The site on this glyoxalase from Alphaproteobacteria posed a mixed chemical problem. Hydrophobic side chains that could be covered lay among acidic groups and stretches of exposed backbone, whose polar atoms generally need new partners when water is displaced. An 81-residue minibinder had to accommodate both.

Target sequence: MKLTLHHVNLATDRVGEMAVFYRDVLGLEVPECDVPVLEKERGYSGDVAFVTDGRIQTHLARRDPQAGFRAGQIVNPVASGHIAYRTDDIATFRAHLEAQGIPYSDWGNRAVAGWHQIFFYDPDDNVIEVHQKADGAP

Starting binder: GASEFIKSILLANGISEEDADRIIEILQNHPMVRKNSEYLFMVLRTILLSAGYSKEQADRIVEQVRENASPNLFEEFLRER

Modelled complex:
Amino acid sequence: MKLTLHHVNLATDRVGEMAVFYRDVLGLEVPECDVPVLEKERGYSGDVAFVTDGRIQTHLARRDPQAGFRAGQIVNPVASGHIAYRTDDIATFRAHLEAQGIPYSDWGNRAVAGWHQIFFYDPDDNVIEVHQKADGAP
Amino acid sequence: GASEFIKSILLANGISEEDADRIIEILQNHPMVRKNSEYLFMVLRTILLSAGYSKEQADRIVEQVRENASPNLFEEFLRER
């Protein structure tokens, strides 16, 4: 099972302003394809702006300090943002977390259509996402 | 019982009764808590972070539960749910 860095999520109260900054100051572009499709009725309804350097996306997400707690999940991915990796085998990765004794939230596809996302903490409480994308999903 | 013990510590640390009840519900229903007692503490800590409490508050609360728990806390907790 192999992980590749997919995106960085930055939580913000100023999504529009942040998007302008990342585009105008950093020169990042709006993705033309592979734009994630958000499931806004399942516990996180915040707006998200997406920018990219052509390889890695930055997700500028409306901060919601209660999204995890409201959804009954033990990790909130939009309180302070997170780093996200993509895998082609989420089931093996989940089993690996269990073998390592690491608590995680299994969000399934409740936040992003066609993705199976899991979230957990590193030893310094940074949030990590690992997800698998279904074939044909953006 | 064990849930009331944990709840009393949450309340003593300024957590509202509504949030404390929700925390207990999430804790009782998380599959990893049922595997062993150390997961109870780890999951409680992560729920507190997910609810927006600081690392310092979460660590303080978990330490209070750990230090004041009866030897049978984990078994009692599982029997309640």

All structures and binding effects here were computed, so experiments might tell a different story.

At the start, the binder's second helix lay against target Phe69, and the following loop reached the stretch from target Glu98 to Tyr104. The third helix crossed target Ile74, Pro103 and Tyr121, while the fourth met target Asp124 and Asp125. Each design added a pair of mutations to the running best, initially the starting binder.

## Design 1: positions 35 and 45

The model suggested that mutating lysine 35 to arginine and arginine 45 to alanine left recognition of the target about the same. In the binder's loop, Arg35 kept the salt bridge to target Glu98. On the third helix, Ala45 gave up the bridge to target Asp125, which therefore seemed dispensable here, although new packing of binder Met32 on Glu98 may have compensated. Neither mutation was kept.

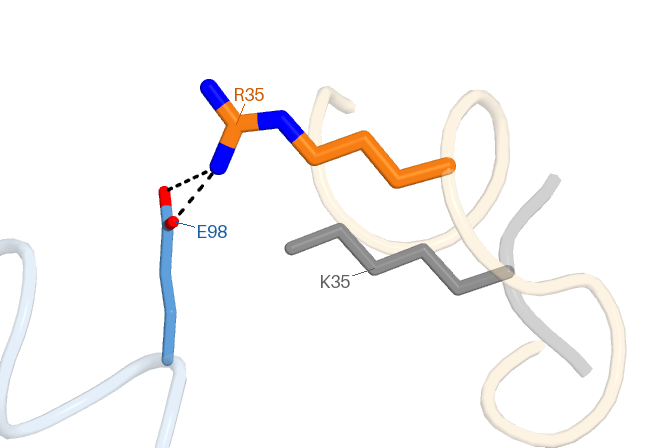
Lysine 35 to arginine beside target Glu98, with the old side chain gray, the new one orange and the target blue. Each close-up shows one of several predicted models, with close polar atoms joined by dashes; a bond that most other predictions lack is treated as absent in the text.

## Design 2: positions 22 and 23

I called arginine 22 to histidine with isoleucine 23 to valine a predicted winner for binding. Both second-helix residues still packed on target Phe69, and His22 kept the hydrogen bond to its backbone while losing the one to target Arg70. Removing a positive charge near that arginine may have helped, but the contacts, which also thinned elsewhere, did not explain the gain. This became the running best.

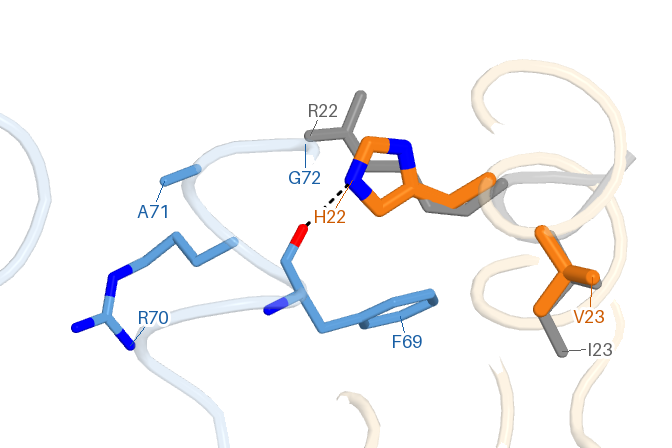
Arginine 22 to histidine and isoleucine 23 to valine, with target Phe69, Arg70 and Gly72.

## Design 3: positions 19 and 49

Carrying aspartate 19 to serine and leucine 49 to phenylalanine, the binder was predicted to attach less firmly. Ser19 still rested on target Phe69, and Phe49 on target Tyr121. A rigid ring might have fitted less well than leucine, or the lost negative charge might have mattered, but the similar contacts settled neither possibility. Both mutations were dropped.

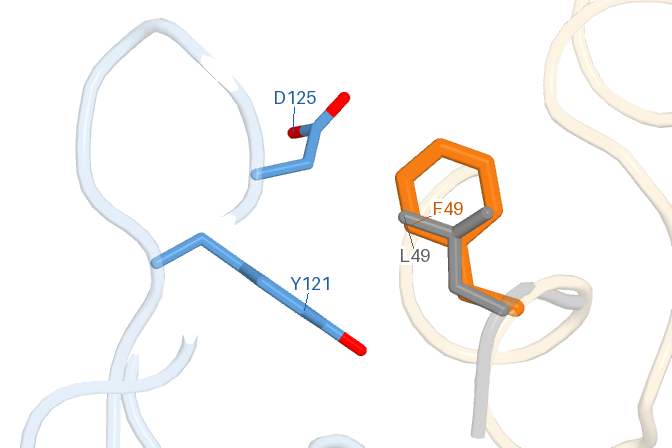
Leucine 49 to phenylalanine near target Tyr121 and Asp125.

## Design 4: positions 22 and 46

The model suggested that histidine 22 to glutamine with threonine 46 to asparagine enhanced recognition. Gln22 preserved the packing and backbone hydrogen bond at target Phe69, and Asn46, on the third helix, stayed against target Ile74 and Tyr121. Binder Val43 gained packing on target Ile74 and Pro103, and binder Lys55 bonded to the backbone of target Asp124. I inferred that the two amides together let the binder seat better. This became the running best.

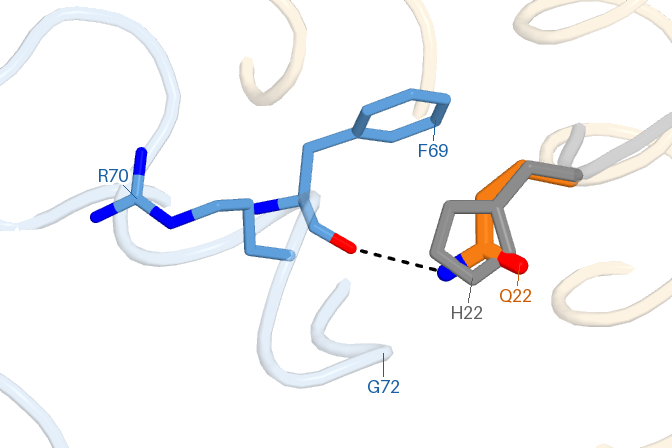
Histidine 22 to glutamine beside target Phe69, Arg70 and Gly72.

## Design 5: positions 22 and 49

I rated glutamine 22 to isoleucine with leucine 49 to phenylalanine a heavy loser for predicted binding. Ile22 packed on target Phe69, but its hydrocarbon side chain could not hydrogen-bond to the backbone. Phe49 touched target Asp125 as well as Tyr121, while binder Lys55 lost hold of target Asp124 and Asp125. The missing bond and the bulkier ring were both plausible causes, and the pair was discarded.

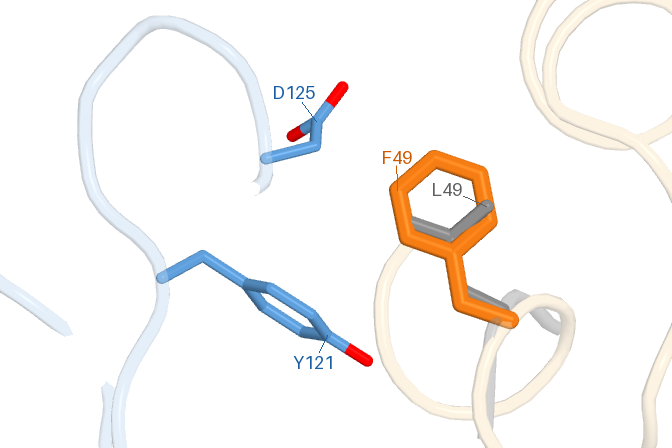
Leucine 49 to phenylalanine, drawn with target Tyr121 and Asp125.

## Design 6: positions 26 and 39

With isoleucine 26 to tyrosine and tyrosine 39 to phenylalanine, the binder was expected to hold less firmly. Tyr26 kept its packing on target Phe69 and Gly72 and bonded to the Phe69 backbone, but binder Gln22 lost its own bond there, suggesting competition for one partner. Phe39, on the third helix, touched target Pro103 in addition to Gly101. Neither mutation was carried forward.

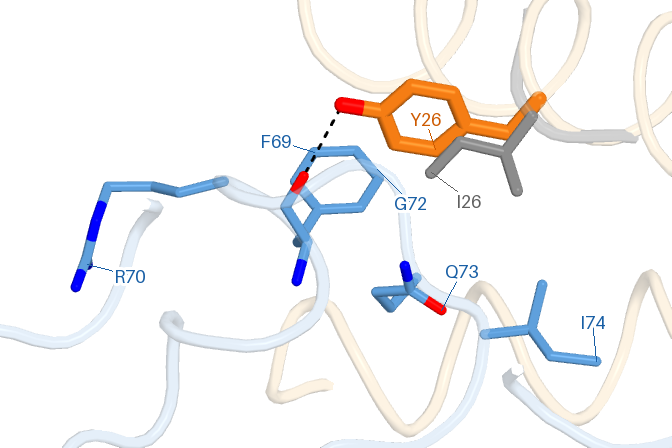
Isoleucine 26 to tyrosine near target Phe69, Gly72 and Ile74.

## Design 7: positions 45 and 51

The model suggested that arginine 45 to leucine with alanine 51 to asparagine severely hindered recognition. No reliable bound arrangement emerged, so the new contacts could not be read. Previously, Arg45 had paired with target Asp125, and Ala51 had sat on target Phe69 with its backbone bonded to target Gln66. Since design 1 had tolerated losing that salt bridge, I suspected crowding at position 51. The running best stood.

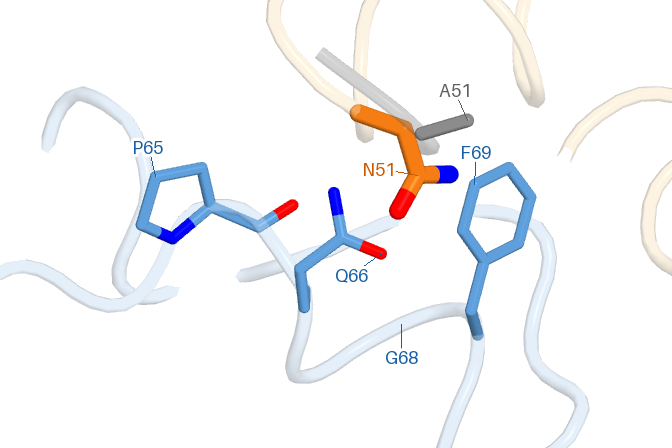
Alanine 51 to asparagine near target Pro65, Gln66 and Phe69.

## Design 8: positions 30 and 46

I judged histidine 30 to leucine with asparagine 46 to glycine a predicted loser for binding. In the loop, His30 had packed on target Ile74 and bonded to the backbone of target Tyr104; Leu30 lost the bond and only grazed the surface. Gly46 scarcely reached target Ile74 and Tyr121, and binder Val43 lost its packing too. Together the mutations appeared to uncover the Ile74 patch, and both were dropped.

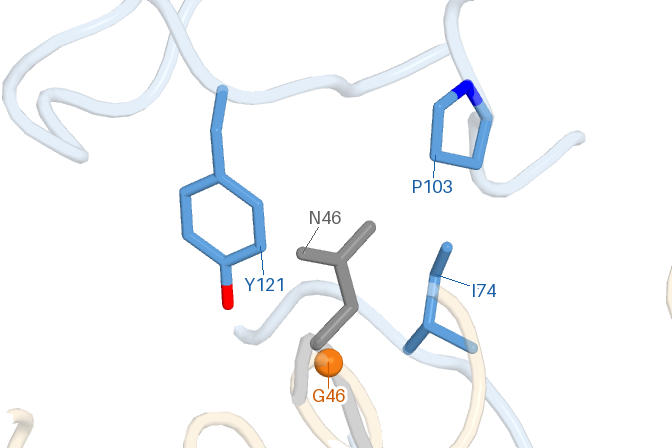
Asparagine 46 to glycine, with target Ile74, Pro103 and Tyr121.

## Design 9: positions 23 and 55

Carrying valine 23 to alanine and lysine 55 to isoleucine, the binder was predicted to attach about as firmly as before. Ala23 still reached target Phe69. On the fourth helix, Ile55 packed on target Asp125 without lysine's bond to the Asp124 backbone. Neither that bond nor valine's extra bulk looked essential, and the running best was unchanged.

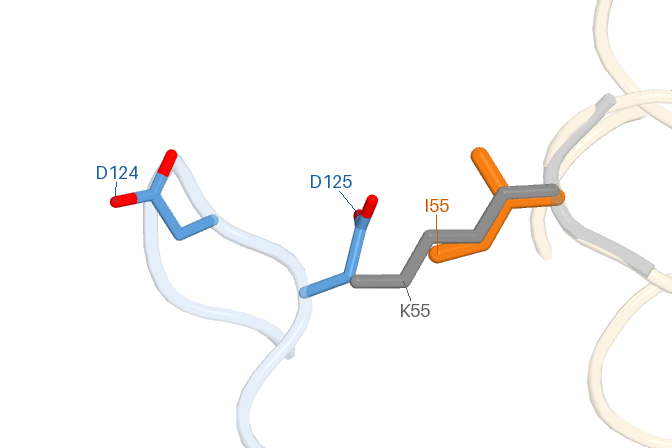
Lysine 55 to isoleucine beside target Asp124 and Asp125.

## Design 10: positions 46 and 55

The model suggested that asparagine 46 to lysine with lysine 55 to tyrosine greatly impaired recognition, despite a new salt bridge from Lys46 to target Asp125. Lys46 still lay on target Ile74 and Tyr121, but binder Val43 came away from Ile74. Tyr55 lost the backbone bond to target Asp124, a loss design 9 had tolerated. A long, charged residue on the hydrophobic patch seemed the likelier problem. Both were discarded.

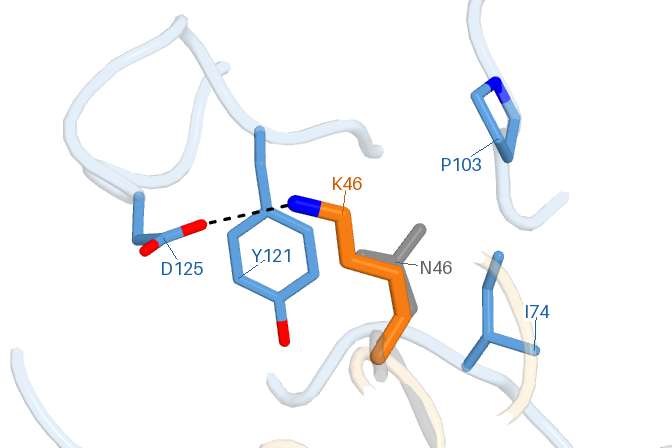
Asparagine 46 to lysine among target Ile74, Tyr121 and Asp125.

## Design 11: positions 46 and 50

I called asparagine 46 to valine with serine 50 to threonine a major loser for computed binding. Val46 added contact with target Pro103. Thr50 added target Phe69 and traded serine's backbone hydrogen bond at target Gln73 for one at Asn76, while binder Leu49 left target Tyr121. Branched side chains one turn apart may have shifted the third helix. The pair was not kept.

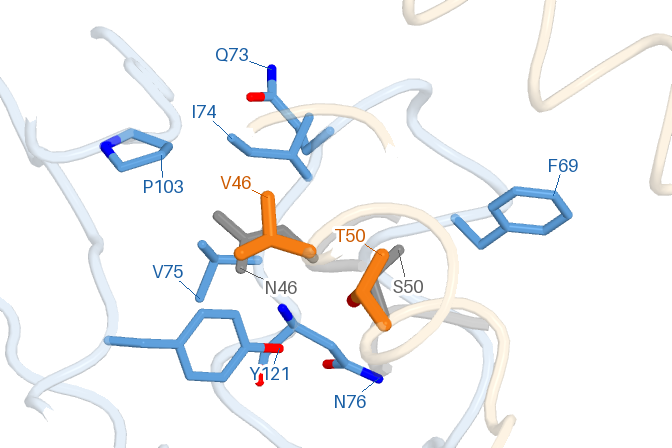
Serine 50 to threonine and asparagine 46 to valine, with target Phe69, Ile74, Asn76 and Tyr121.

## Design 12: positions 22 and 46

With glutamine 22 to tyrosine and asparagine 46 to threonine, the binder was expected to attach far less firmly. Tyr22 packed on target Phe69 but lost the backbone bond, and Thr46 kept asparagine's partners. Binder Ser50 moved its bonding from target Gln73 to Ile74 and Asn76, and binder Ala51 released target Gln66. Earlier running bests had carried threonine, so I leaned toward tyrosine as the larger problem. Neither was retained.

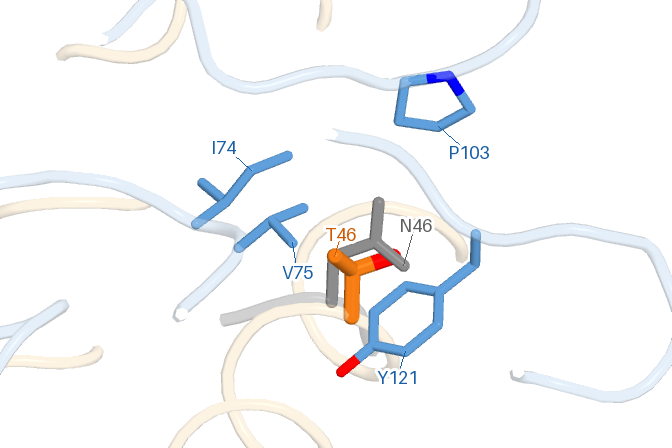
Asparagine 46 to threonine near target Ile74, Pro103 and Tyr121.

## Design 13: positions 45 and 51

The model suggested that arginine 45 to histidine with alanine 51 to serine hindered recognition. The shorter His45 hardly reached target Asp125, and binder Lys55 also lost contact with that acidic region. Ser51 stayed on target Phe69 but lost the backbone bond to target Gln66. As in design 7, position 51 seemed short of room, although both designs also changed position 45. The running best stood.

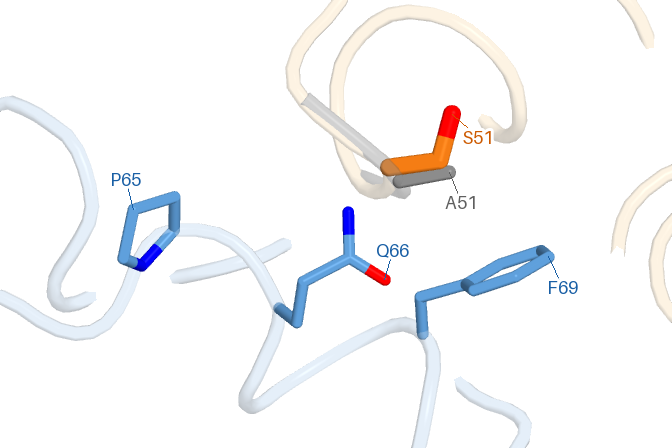
Alanine 51 to serine beside target Pro65, Gln66 and Phe69.

## Design 14: positions 30 and 35

I rated histidine 30 to tyrosine with lysine 35 to proline a winner for predicted binding. Tyr30 preserved the packing on target Ile74 and the bond to the Tyr104 backbone. Pro35 made no lasting contact, but lysine had by then only brushed target Glu98. Binder Met32 left target Ile102 and Pro103, while binder Val33 met Glu98 and binder Arg34 engaged target Gly101 and the Ala99 backbone. Proline may have stiffened the loop in a useful shape, though tyrosine could equally have contributed. This became the running best.

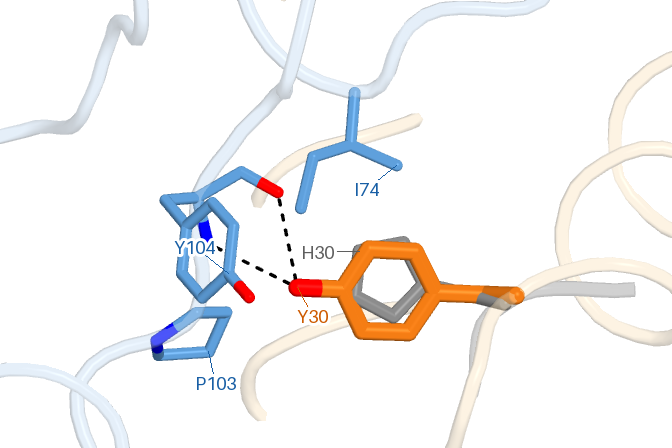
Histidine 30 to tyrosine with target Ile74, Pro103 and Tyr104.

## Design 15: positions 19 and 50

Carrying aspartate 19 to tryptophan and serine 50 to threonine, the binder was predicted to hold with roughly equal firmness. Trp19 reached target Gln66 as well as Phe69. Thr50 exchanged the bond at target Gln73 for bonds to target Tyr121 and the backbone from Ile74 to Asn76. The extra contacts brought no evident benefit, but threonine was tolerable here, so its effect in design 11 may have depended on Val46. Neither mutation was kept.

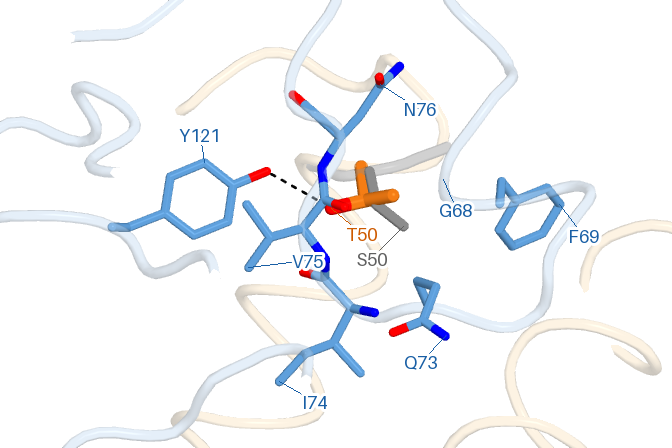
Serine 50 to threonine among target Phe69, Gln73, Ile74, Val75, Asn76 and Tyr121.

## Design 16: positions 34 and 45

The model suggested that arginine 34 to lysine with arginine 45 to lysine had little effect on recognition. Lys34 lost the backbone bond to target Glu98 but kept the one to Ala99 and the packing on Gly101. Lys45 preserved the salt bridge to target Asp125. Either long, positive side chain apparently served, and the running best kept its arginines.

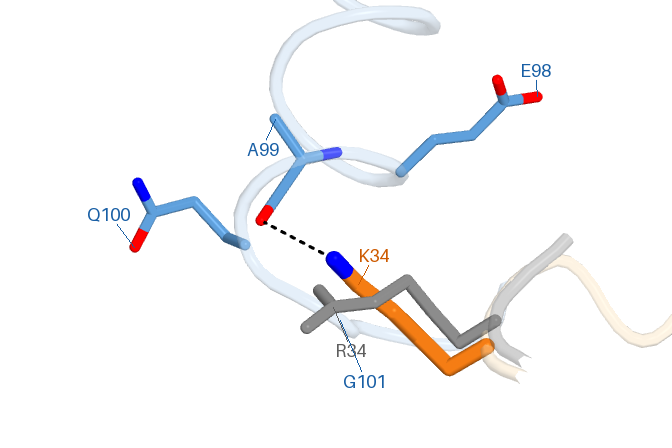
Arginine 34 to lysine beside target Glu98, Ala99 and Gly101.

## Design 17: positions 47 and 55

I called isoleucine 47 to leucine with lysine 55 to asparagine neutral for predicted binding. On the third helix, Leu47 covered target Phe69 and Ile74 as its isomer had. Asn55 replaced lysine's salt bridge to target Asp125 and backbone bond to Asp124 with hydrogen bonding to Asp125, again suggesting that this position needed no charge. Neither was carried forward.

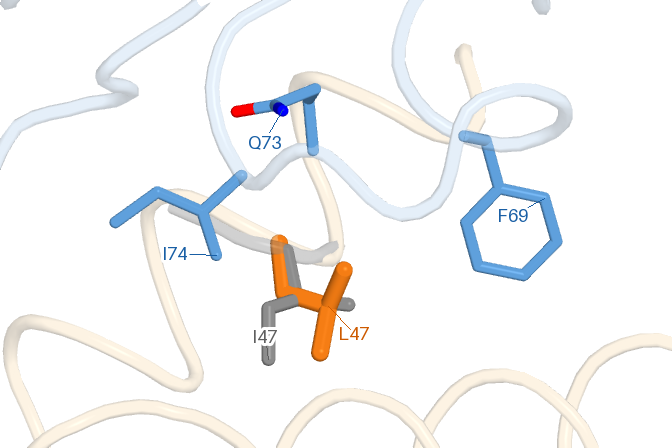
Isoleucine 47 to leucine near target Phe69 and Ile74.

## Design 18: positions 46 and 47

With asparagine 46 to arginine and isoleucine 47 to leucine, the binder was expected to attach less firmly. Leu47 kept the same partners, and Arg46 touched target Pro103 as well as Ile74 and Tyr121. Because leucine had been tolerated in design 17, arginine was the probable cause, perhaps through placing bulk and charge on a hydrophobic surface. Both were dropped.

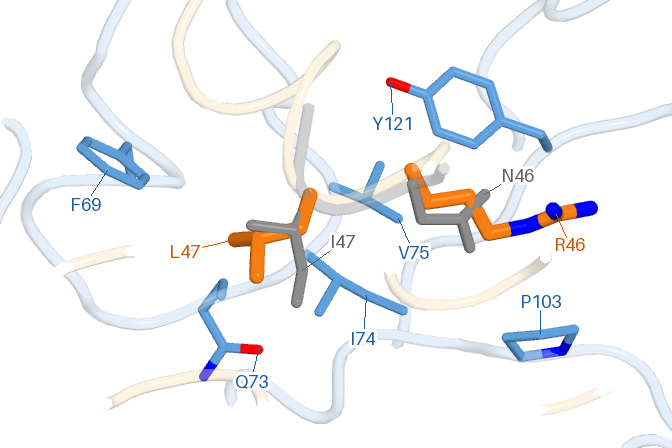
Asparagine 46 to arginine and isoleucine 47 to leucine, with target Phe69, Ile74, Pro103 and Tyr121.

## The final binder and what the target favored

Design 14 was the overall best, with a confidently modelled interface and far better predicted binding than the start. It carried arginine 22 to glutamine, isoleucine 23 to valine, histidine 30 to tyrosine, lysine 35 to proline and threonine 46 to asparagine.

Final binder: GASEFIKSILLANGISEEDADQVIEILQNYPMVRPNSEYLFMVLRNILLSAGYSKEQADRIVEQVRENASPNLFEEFLRER

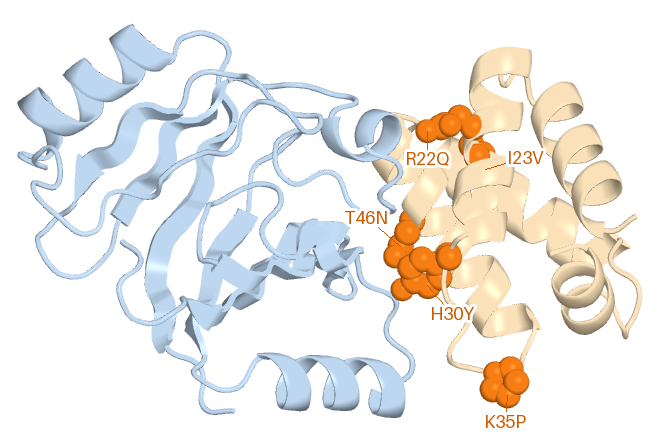
The final complex, with the target pale blue, the binder pale orange and the side chains that differ from the start as orange spheres.

The predictions favored covering target Phe69 and Ile74 while pairing with nearby backbone, although the paired mutations left individual contributions uncertain. Around Phe69, that meant aliphatic residues at binder positions 23, 26 and 47, alanine at 51, and a hydrogen-bond donor such as glutamine at 22. Around Ile74, it meant a compact polar asparagine at 46, serine or possibly threonine at 50, and a polar aromatic at 30 that also reached the target Tyr104 backbone. Leucine at 49 covered target Tyr121, and the favored loop combined proline at 35 with arginine or lysine at 34. The salt bridges from binder positions 45 and 55 to target Asp125 appeared negotiable.

The predictions disfavored designs with isoleucine or tyrosine at 22, tyrosine at 26, leucine at 30, phenylalanine at 49, residues larger than alanine at 51, or glycine, valine or a long positive side chain at 46. Extra contacts alone did not improve predicted binding; the model preferred side chains that fitted without dislodging their neighbours.